A binder for this polyketide cyclase from Actinomycetes faces a problem of mixed chemistry. The site combines aromatic and aliphatic side chains with acidic residues and loop backbone, so a partner has to cover greasy surface without leaving polar groups stripped of water and unpaired. All structures and binding outcomes here are computational estimates, and none has been measured.

The target sequence is: MSDQITVTRTVPASPAQLFALLSTPTRHQEIDSADMLRGVEGATEIGGVGDEFVMNMHNGDLGDYQMRNTVTSFDPDRVIGWAPSMHPIDAKKDTIGDVRAEGHTYTWHLEPEGDGTKVTQVYDWSGVQDQGFRGFFPMLTEDQLADSIEKAGRAASS

The starting design, an 80-residue minibinder, serves as the first lead: MIFTREEVLENIDLQREFVSKFKDKKLKDNFFNHLDVYEKFVKENADSYSTDDINNFIDDYDAKHGTSIKKFQWPFGVHQ

The predicted pose of the binder on its target:
Amino acid sequence: MSDQITVTRTVPASPAQLFALLSTPTRHQEIDSADMLRGVEGATEIGGVGDEFVMNMHNGDLGDYQMRNTVTSFDPDRVIGWAPSMHPIDAKKDTIGDVRAEGHTYTWHLEPEGDGTKVTQVYDWSGVQDQGFRGFFPMLTEDQLADSIEKAGRAASS
Amino acid sequence: MIFTREEVLENIDLQREFVSKFKDKKLKDNFFNHLDVYEKFVKENADSYSTDDINNFIDDYDAKHGTSIKKFQWPFGVHQ
């Protein structure tokens, strides 16, 4: 079974502009197509692998909850990525039982192309250990990943 | 992305295991009913399915039944 989706698109924003947006979690709402992001806990500029940012989330069935994002890749102007996990991992046990919603990653690769960037986003769930949770992947389509790249290009250029 | 019928059926079995742990009865019943219809569709329709095919099925199901199955599948680790 496939454990990964990879999407590549070219956008007019520079690698530095895109990296600045992606390393600034308070700007991630600008590329949120699902209207689930409600803000970031604390002051957060991502500075390296192992940094964390906590995103406040809302979903109609789960209500309010938090996702902790741990940075897994960080190479200025070239690569940035993170691994979300539910925070705390058992926060919604009274609704969905004892599950571990974690182990997947999002990684953005930024390659200069003319005055813009060739962006590759890798959505990888090979690290998901909870087998039931694994059955819900992929949660995003190729078109939705491409749309977030296009939104990032527009937001970073402004 | 394209999945074989067998891969989709395997994912349905995993989703049933996940849903079997739900404590909210209405959510649990909604998901089991969805998975029963989804499994029948997958067995009877094609040899393979794209992510768009799967999402279109869920959208149509939600529209017909007044459910939010698609929204529930989005909240875990969604960060675009």
């Amino acid at each position: 079974m496939s454990d990964q989706i990879t999407v590549t698109r070219t956008v007019p924003a520079s690698p530095a502009q895109l990296f600045a947006l992606l390393s600034t979690p308070t700007r991630h709402q600008e590329i949120d197509s699902a209207d689930m992001l409600r803000g970031v806990e604390g002051a957060t500029e991502i500075g390296g692998v192992g940094d964390e940012f906590v995103m406040n989330m809302h979903n109609g069935d789960l209500g309010d909850y938090q996702m902790r994002n741990t940075v897994t890749s960080f190479d200025p102007d070239r690569v940035i990525g993170w691994a979300p996990s539910m925070h705390p991992i058992d926060a919604k046990k009274d609704t969905i039982g004892d599950v571990r919603a974690e182990g997947h990653t999002y990684t953005w690769h930024l390659e200069p192309e003319g005055d813009g960037t060739k962006v590759t986003q890798v959505y990888d769930w090979s690290g998901v250990q909870d087998q039931g949770f694994r059955g819900f992947f992929p949660m995003l389509t190729e078109d939705q990943l491409a749309d977030s790249i296009e939104k990032a290009g527009r937001a970073a250029s402004s | 992305m394209i999945f074989t019928r067998e891969e989709v059926l395997e994912n349905i079995d995993l989703q049933r295991e996940f849903v079997s742990k739900f404590k909210d009865k209405k959510l649990k019943d909604n998901f089991f009913n969805h998975l029963d219809v989804y499994e029948k569709f997958v067995k009877e329709n094609a040899d393979s399915y794209s992510t768009d095919d799967i999402n279109n099925f869920i959208d149509d199901y939600d529209a017909k039944h007044g459910t939010s199955i698609k929204k529930f599948q989005w909240p875990f680790g969604v960060h675009q």

What happens with N11S and H79Y together? Binder N11 touches target M1 and hydrogen-bonds to the backbone of target F137, while binder H79 rests on target Y106. The pair is predicted to be neutral, and the lead stays. The serine bonds to the backbone of target G135 instead, and the tyrosine meets target H28, L37 and W82, suggesting an even trade of contacts.

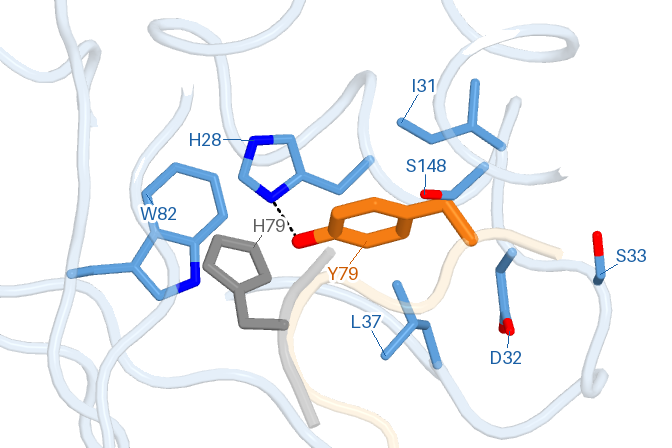
H79Y near target H28, L37 and W82, with the old binder laid onto the new pose and the old side chain gray, the new orange and target residues blue. Each close-up shows one of several predicted models, with close polar atoms joined by dashes; the description keeps to bonds found in a majority of the models.

How do N11V and H79W fare in place of the same asparagine and histidine? Predicted affinity decreases. Valine still touches target M1, but its side chain cannot hydrogen-bond. The tryptophan lies against target L62, I96 and M139 in a shifted pose that separates binder F31 from target F136. Either change could be responsible.

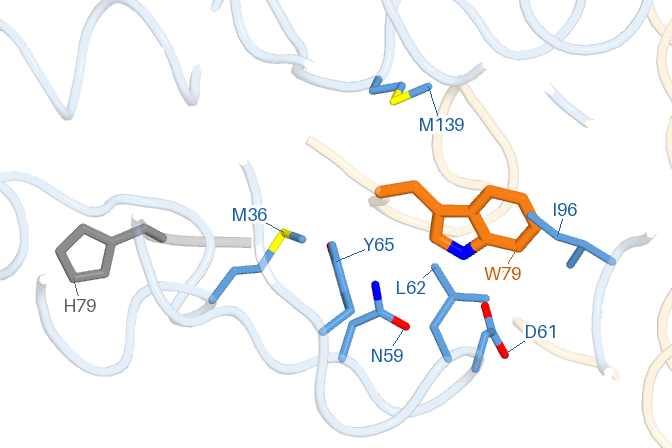
H79W near target L62, I96 and M139, with the old binder laid onto the new pose.

Does S68A matter, at a loop serine that only grazes target D61? Predicted affinity holds steady, and the change is not kept. Alanine is just as marginal a contact, so the hydroxyl probably contributes little.

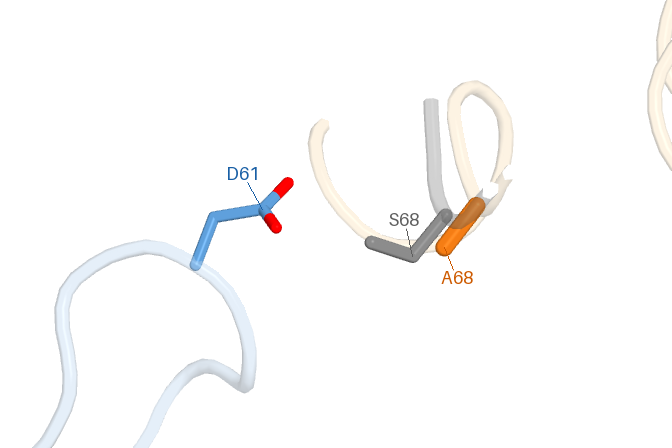
S68A beside target D61.

What if that serine becomes acidic, as S68E, alongside Q15I? Binder Q15, in the first helix, lies against target G135 and F136 and hydrogen-bonds to the glycine's backbone. This variant is predicted to be deleterious. Isoleucine preserves the packing without the bond, and the glutamate sits loosely near target D61. The missing bond and charge repulsion are both plausible costs.

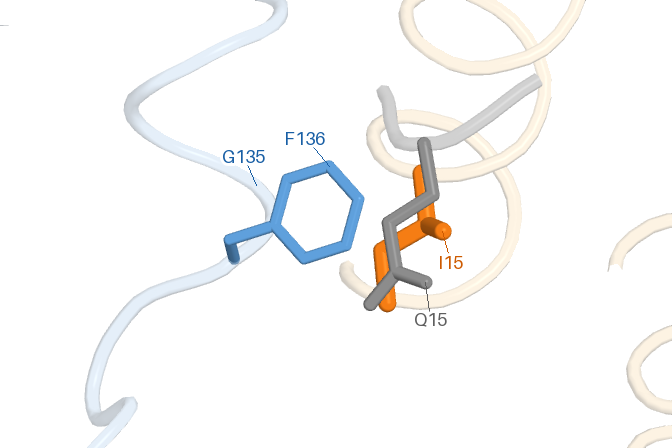
Q15I beside target G135 and F136.

What follows from E7W with F72M? Binder E7 touches target M1, and binder F72, in the fourth helix, nestles among target L62, I96 and F136. Predicted affinity falls. Tryptophan keeps the contact with target M1, but the new methionine reaches only target D61. Withdrawal from the hydrophobic patch is a likely cause, though the pairing prevents a firm assignment.

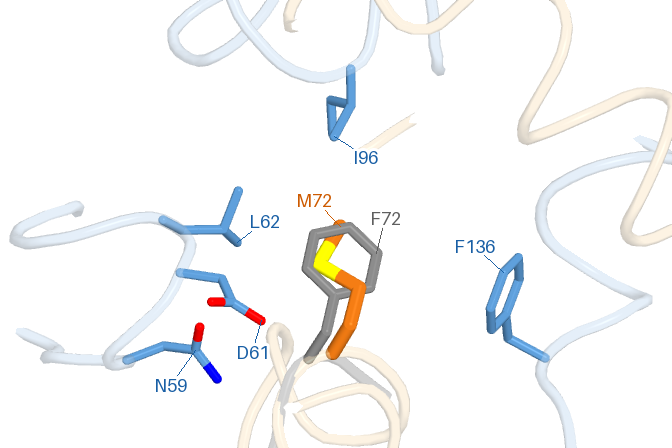
F72M among target D61, L62, I96 and F136.

And if those two positions take E7M and F72L? Predicted affinity decreases here too. The variant cannot be placed reliably on the target, so there are no contacts to explain the result. It is at least consistent with a preference for phenylalanine at binder position 72.

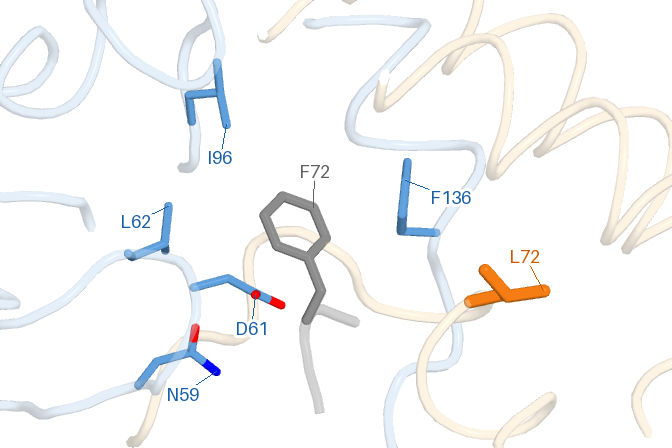
F72L near target L62, I96 and F136, with the variant laid onto the earlier design's pose.

What about E7A with Q80L? The first change trims the side chain touching target M1, and the second replaces a terminal glutamine that skims target I31, S33 and their neighbours. The combination is predicted to be deleterious. Alanine scarcely reaches its partner, leucine settles on target D32 and S33, and the binder shifts, taking its F72 off target L62 and I96. That lost packing may account for the decline.

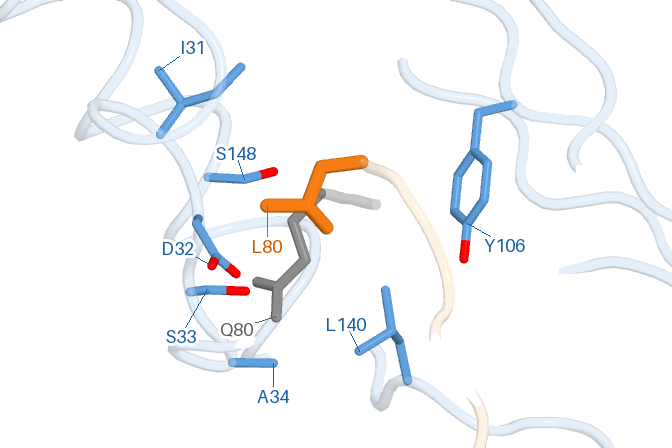
Q80L near target I31, D32 and S33.

How does the interface respond to K21R alone? This first-helix lysine only brushes the target loop from I96 to V99. Predicted affinity increases, and the variant becomes the current lead. Arginine hydrogen-bonds to the backbone of target D98 and forms a salt bridge with target D130. Since the charge is unchanged, the gain probably comes from the reach and shape of the guanidinium group, which can engage separate partners at once.

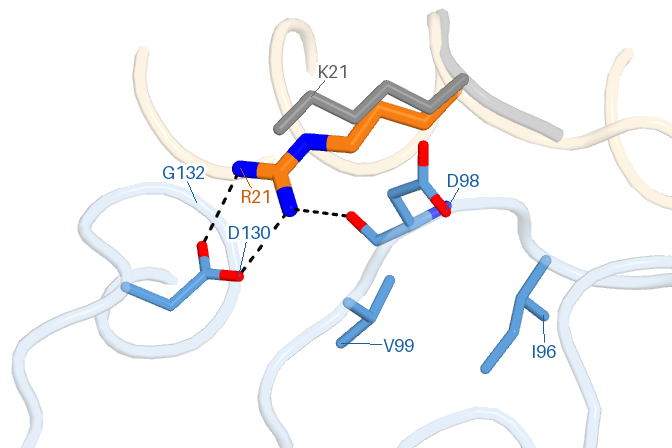
K21R with target D98, V99 and D130.

With R21 in place, what do N55S and P75A do? Binder N55 hardly meets target T141, while binder P75 lies against target N59, L62 and Y65 and bonds to that tyrosine through its backbone. Predicted affinity increases greatly, and both changes join the current lead. Alanine retains the backbone bond and the contact with target N59, serine stays peripheral, and binder W74 gains a hydrogen bond to the backbone of target M139. Removing proline's rigid ring may let the fourth helix settle, although neither change is tested alone.

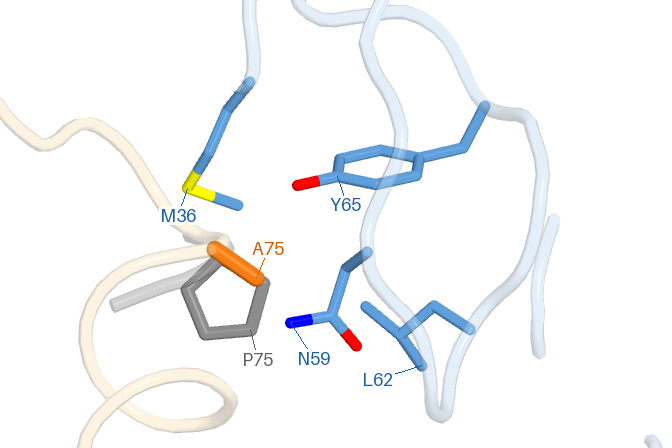
P75A beside target N59, L62 and Y65.

How does A75L with Q80K compare? In the current lead, the alanine sits by target N59 and Y65, and the glutamine touches target Y106. The result is predicted to be neutral, so neither is kept. Leucine contacts target Y65 and M86 but gives up the backbone bond, and lysine lies against target D32. Added packing may offset what is lost.

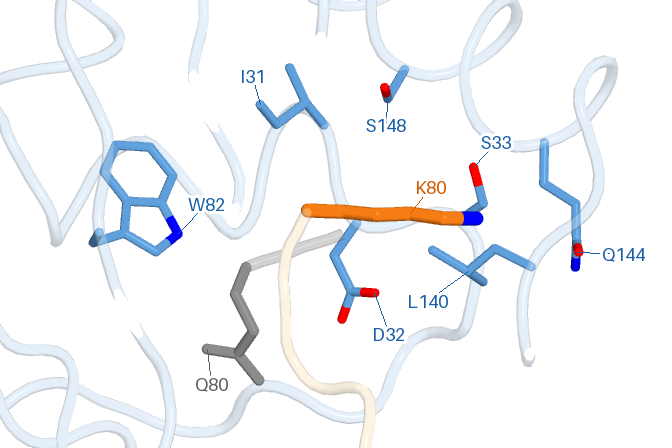
Q80K near target I31, D32 and S33.

What comes of F18Q with A75N? Besides that same alanine, this replaces a first-helix ring lodged among target V99, G132, F133 and F136. Predicted affinity drops sharply. Glutamine bonds to the backbone of target I96 and D98 but loses target F133, and the salt bridge from binder R21 disappears. Asparagine preserves the backbone bond to target Y65. This makes F18Q the likelier culprit, though unproven, since new hydrogen bonds often fail to repay the loss of a buried ring.

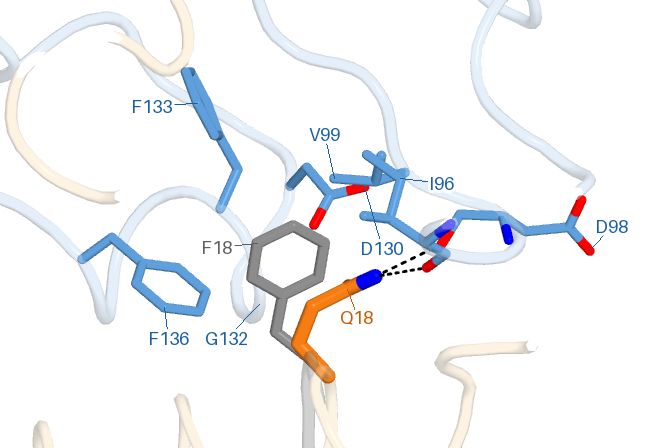
F18Q among target V99, G132, F133 and F136.

What does E7Y do by itself, at the glutamate touching target M1? Predicted affinity is essentially unchanged, and the lead stands. Tyrosine touches the same residue. Such tolerance hints that the earlier losses involving binder position 7 owe more to the accompanying changes.

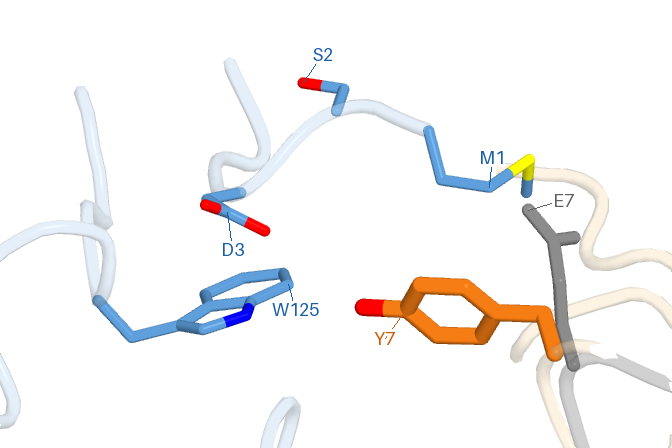
E7Y near target M1, S2 and W125.

Does Q80H make a difference, where glutamine rests on target Y106? It is predicted to be neutral and is set aside. Histidine makes only glancing contact with target I31, S33, W82 and S148, so the terminal residue's packing seems dispensable in this lead.

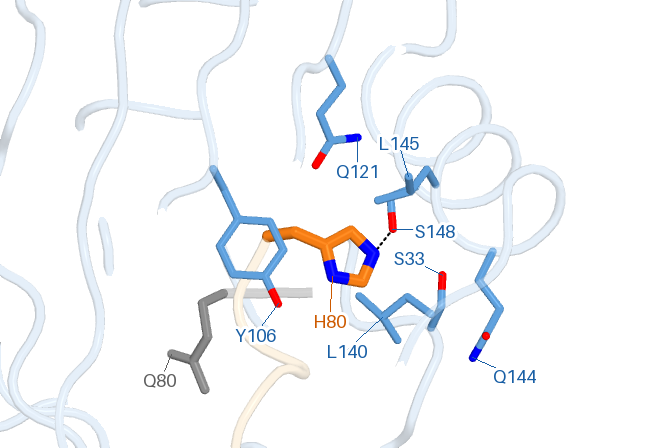
Q80H near target S33, Y106 and S148.

What is the effect of T51Y with K71S? Binder T51, in the third helix, now hydrogen-bonds to target E142, and the backbone of binder K71 bonds to target N59. Predicted affinity decreases. Serine keeps the backbone bond, and tyrosine spreads over target P138, L140 and T141, but the binder's M1 and N11 lose hydrogen bonds. The bulky ring may gain its contacts at its neighbours' expense, though removing the lysine could also matter.

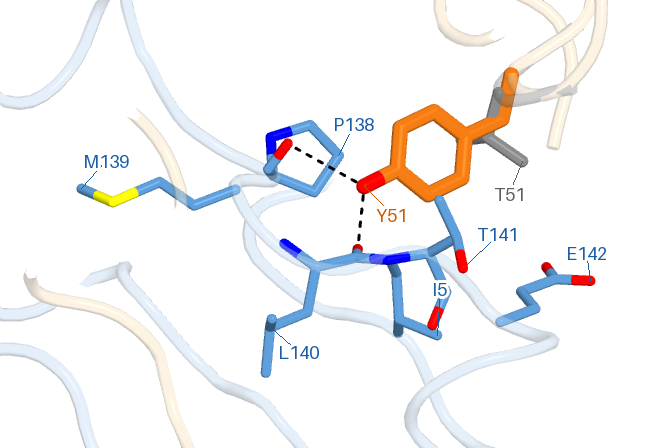
T51Y beside target P138, L140, T141 and E142.

What if F3Y adds a hydroxyl to the binder strand's ring, which lies against target M1 and P138? The change is predicted to be neutral and is not carried forward. Tyrosine keeps the same partners, suggesting that the ring does the work.

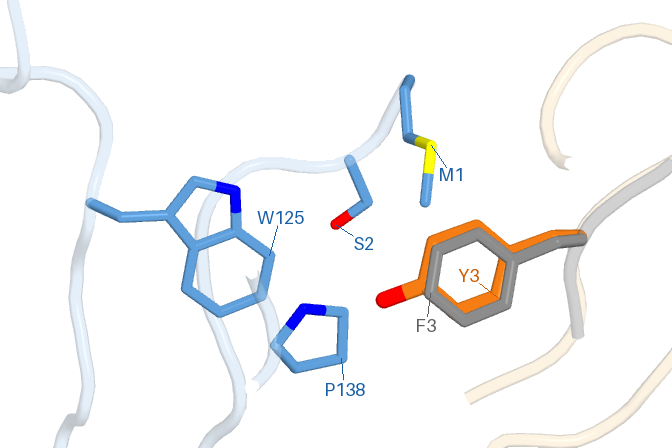
F3Y with target M1, W125 and P138.

How does D24Q fare, at a loop residue that touches target T95 and pairs with it backbone to backbone? Predicted affinity stays level, leaving the lead as it is. Glutamine preserves both interactions, as might be expected when the hydrogen bond needs no side chain.

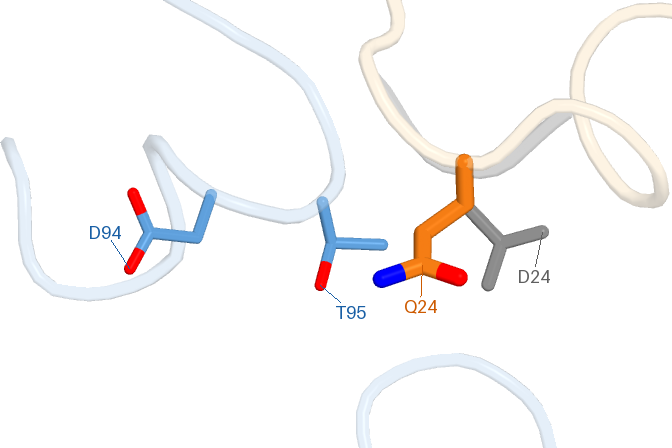
D24Q beside target D94 and T95.

What results from D52R with F76L? Binder D52 sits near the like charge of target D143, and binder F76 lies among target L62, M86, I96, A101, F133 and M139. The pair is predicted to be beneficial and becomes the current lead. Arginine forms a salt bridge with target D143, while leucine retains only target F133. Turning repulsion into attraction is the simplest explanation, but the smaller leucine may also let neighbouring residues repack, and the effects cannot be separated.

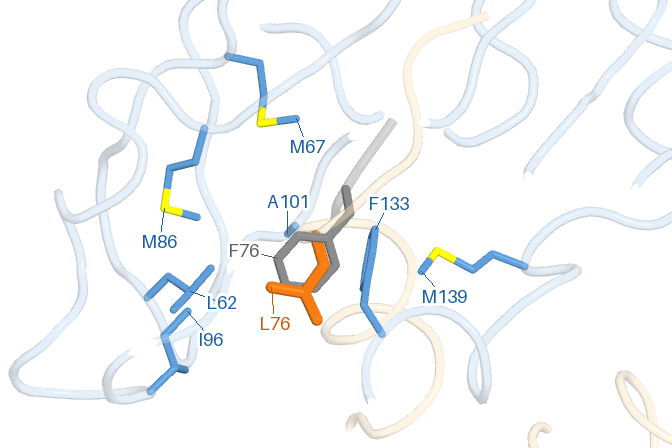
F76L among target L62, I96, F133 and M139.

The best design overall carries K21R, D52R, N55S, P75A and F76L, and its predicted affinity is far above that of the start. Its sequence is: MIFTREEVLENIDLQREFVSRFKDKKLKDNFFNHLDVYEKFVKENADSYSTRDISNFIDDYDAKHGTSIKKFQWALGVHQ

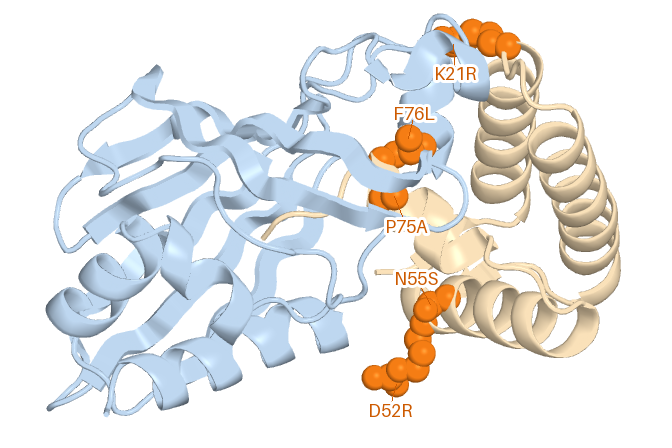
The final complex, with the target pale blue, the binder pale orange and side chains that differ from the start as orange spheres.

The predictions favor a binder with hydrophobic anchors and well-placed positive charges. Phenylalanine appears to suit binder position 18, against target V99, F133 and F136, and position 72, against target L62 and I96. Arginine at binder position 21, pairing with target D130, has the most direct support. From paired changes, the predictions also favor arginine at 52 opposite target D143, together with leucine at 76, and alanine over proline at 75, together with serine at 55. Glutamine at 15 supplies a hydrogen bond to the target backbone that seems worth keeping.

Binder positions 3, 7, 24, 68 and 80 each accept a single substitution with little predicted effect. The models argue against combinations that remove the rings at 18 or 72, put nonpolar side chains at 11 or 15, or add bulk at 51, and against new contacts that pull the existing anchors out of place.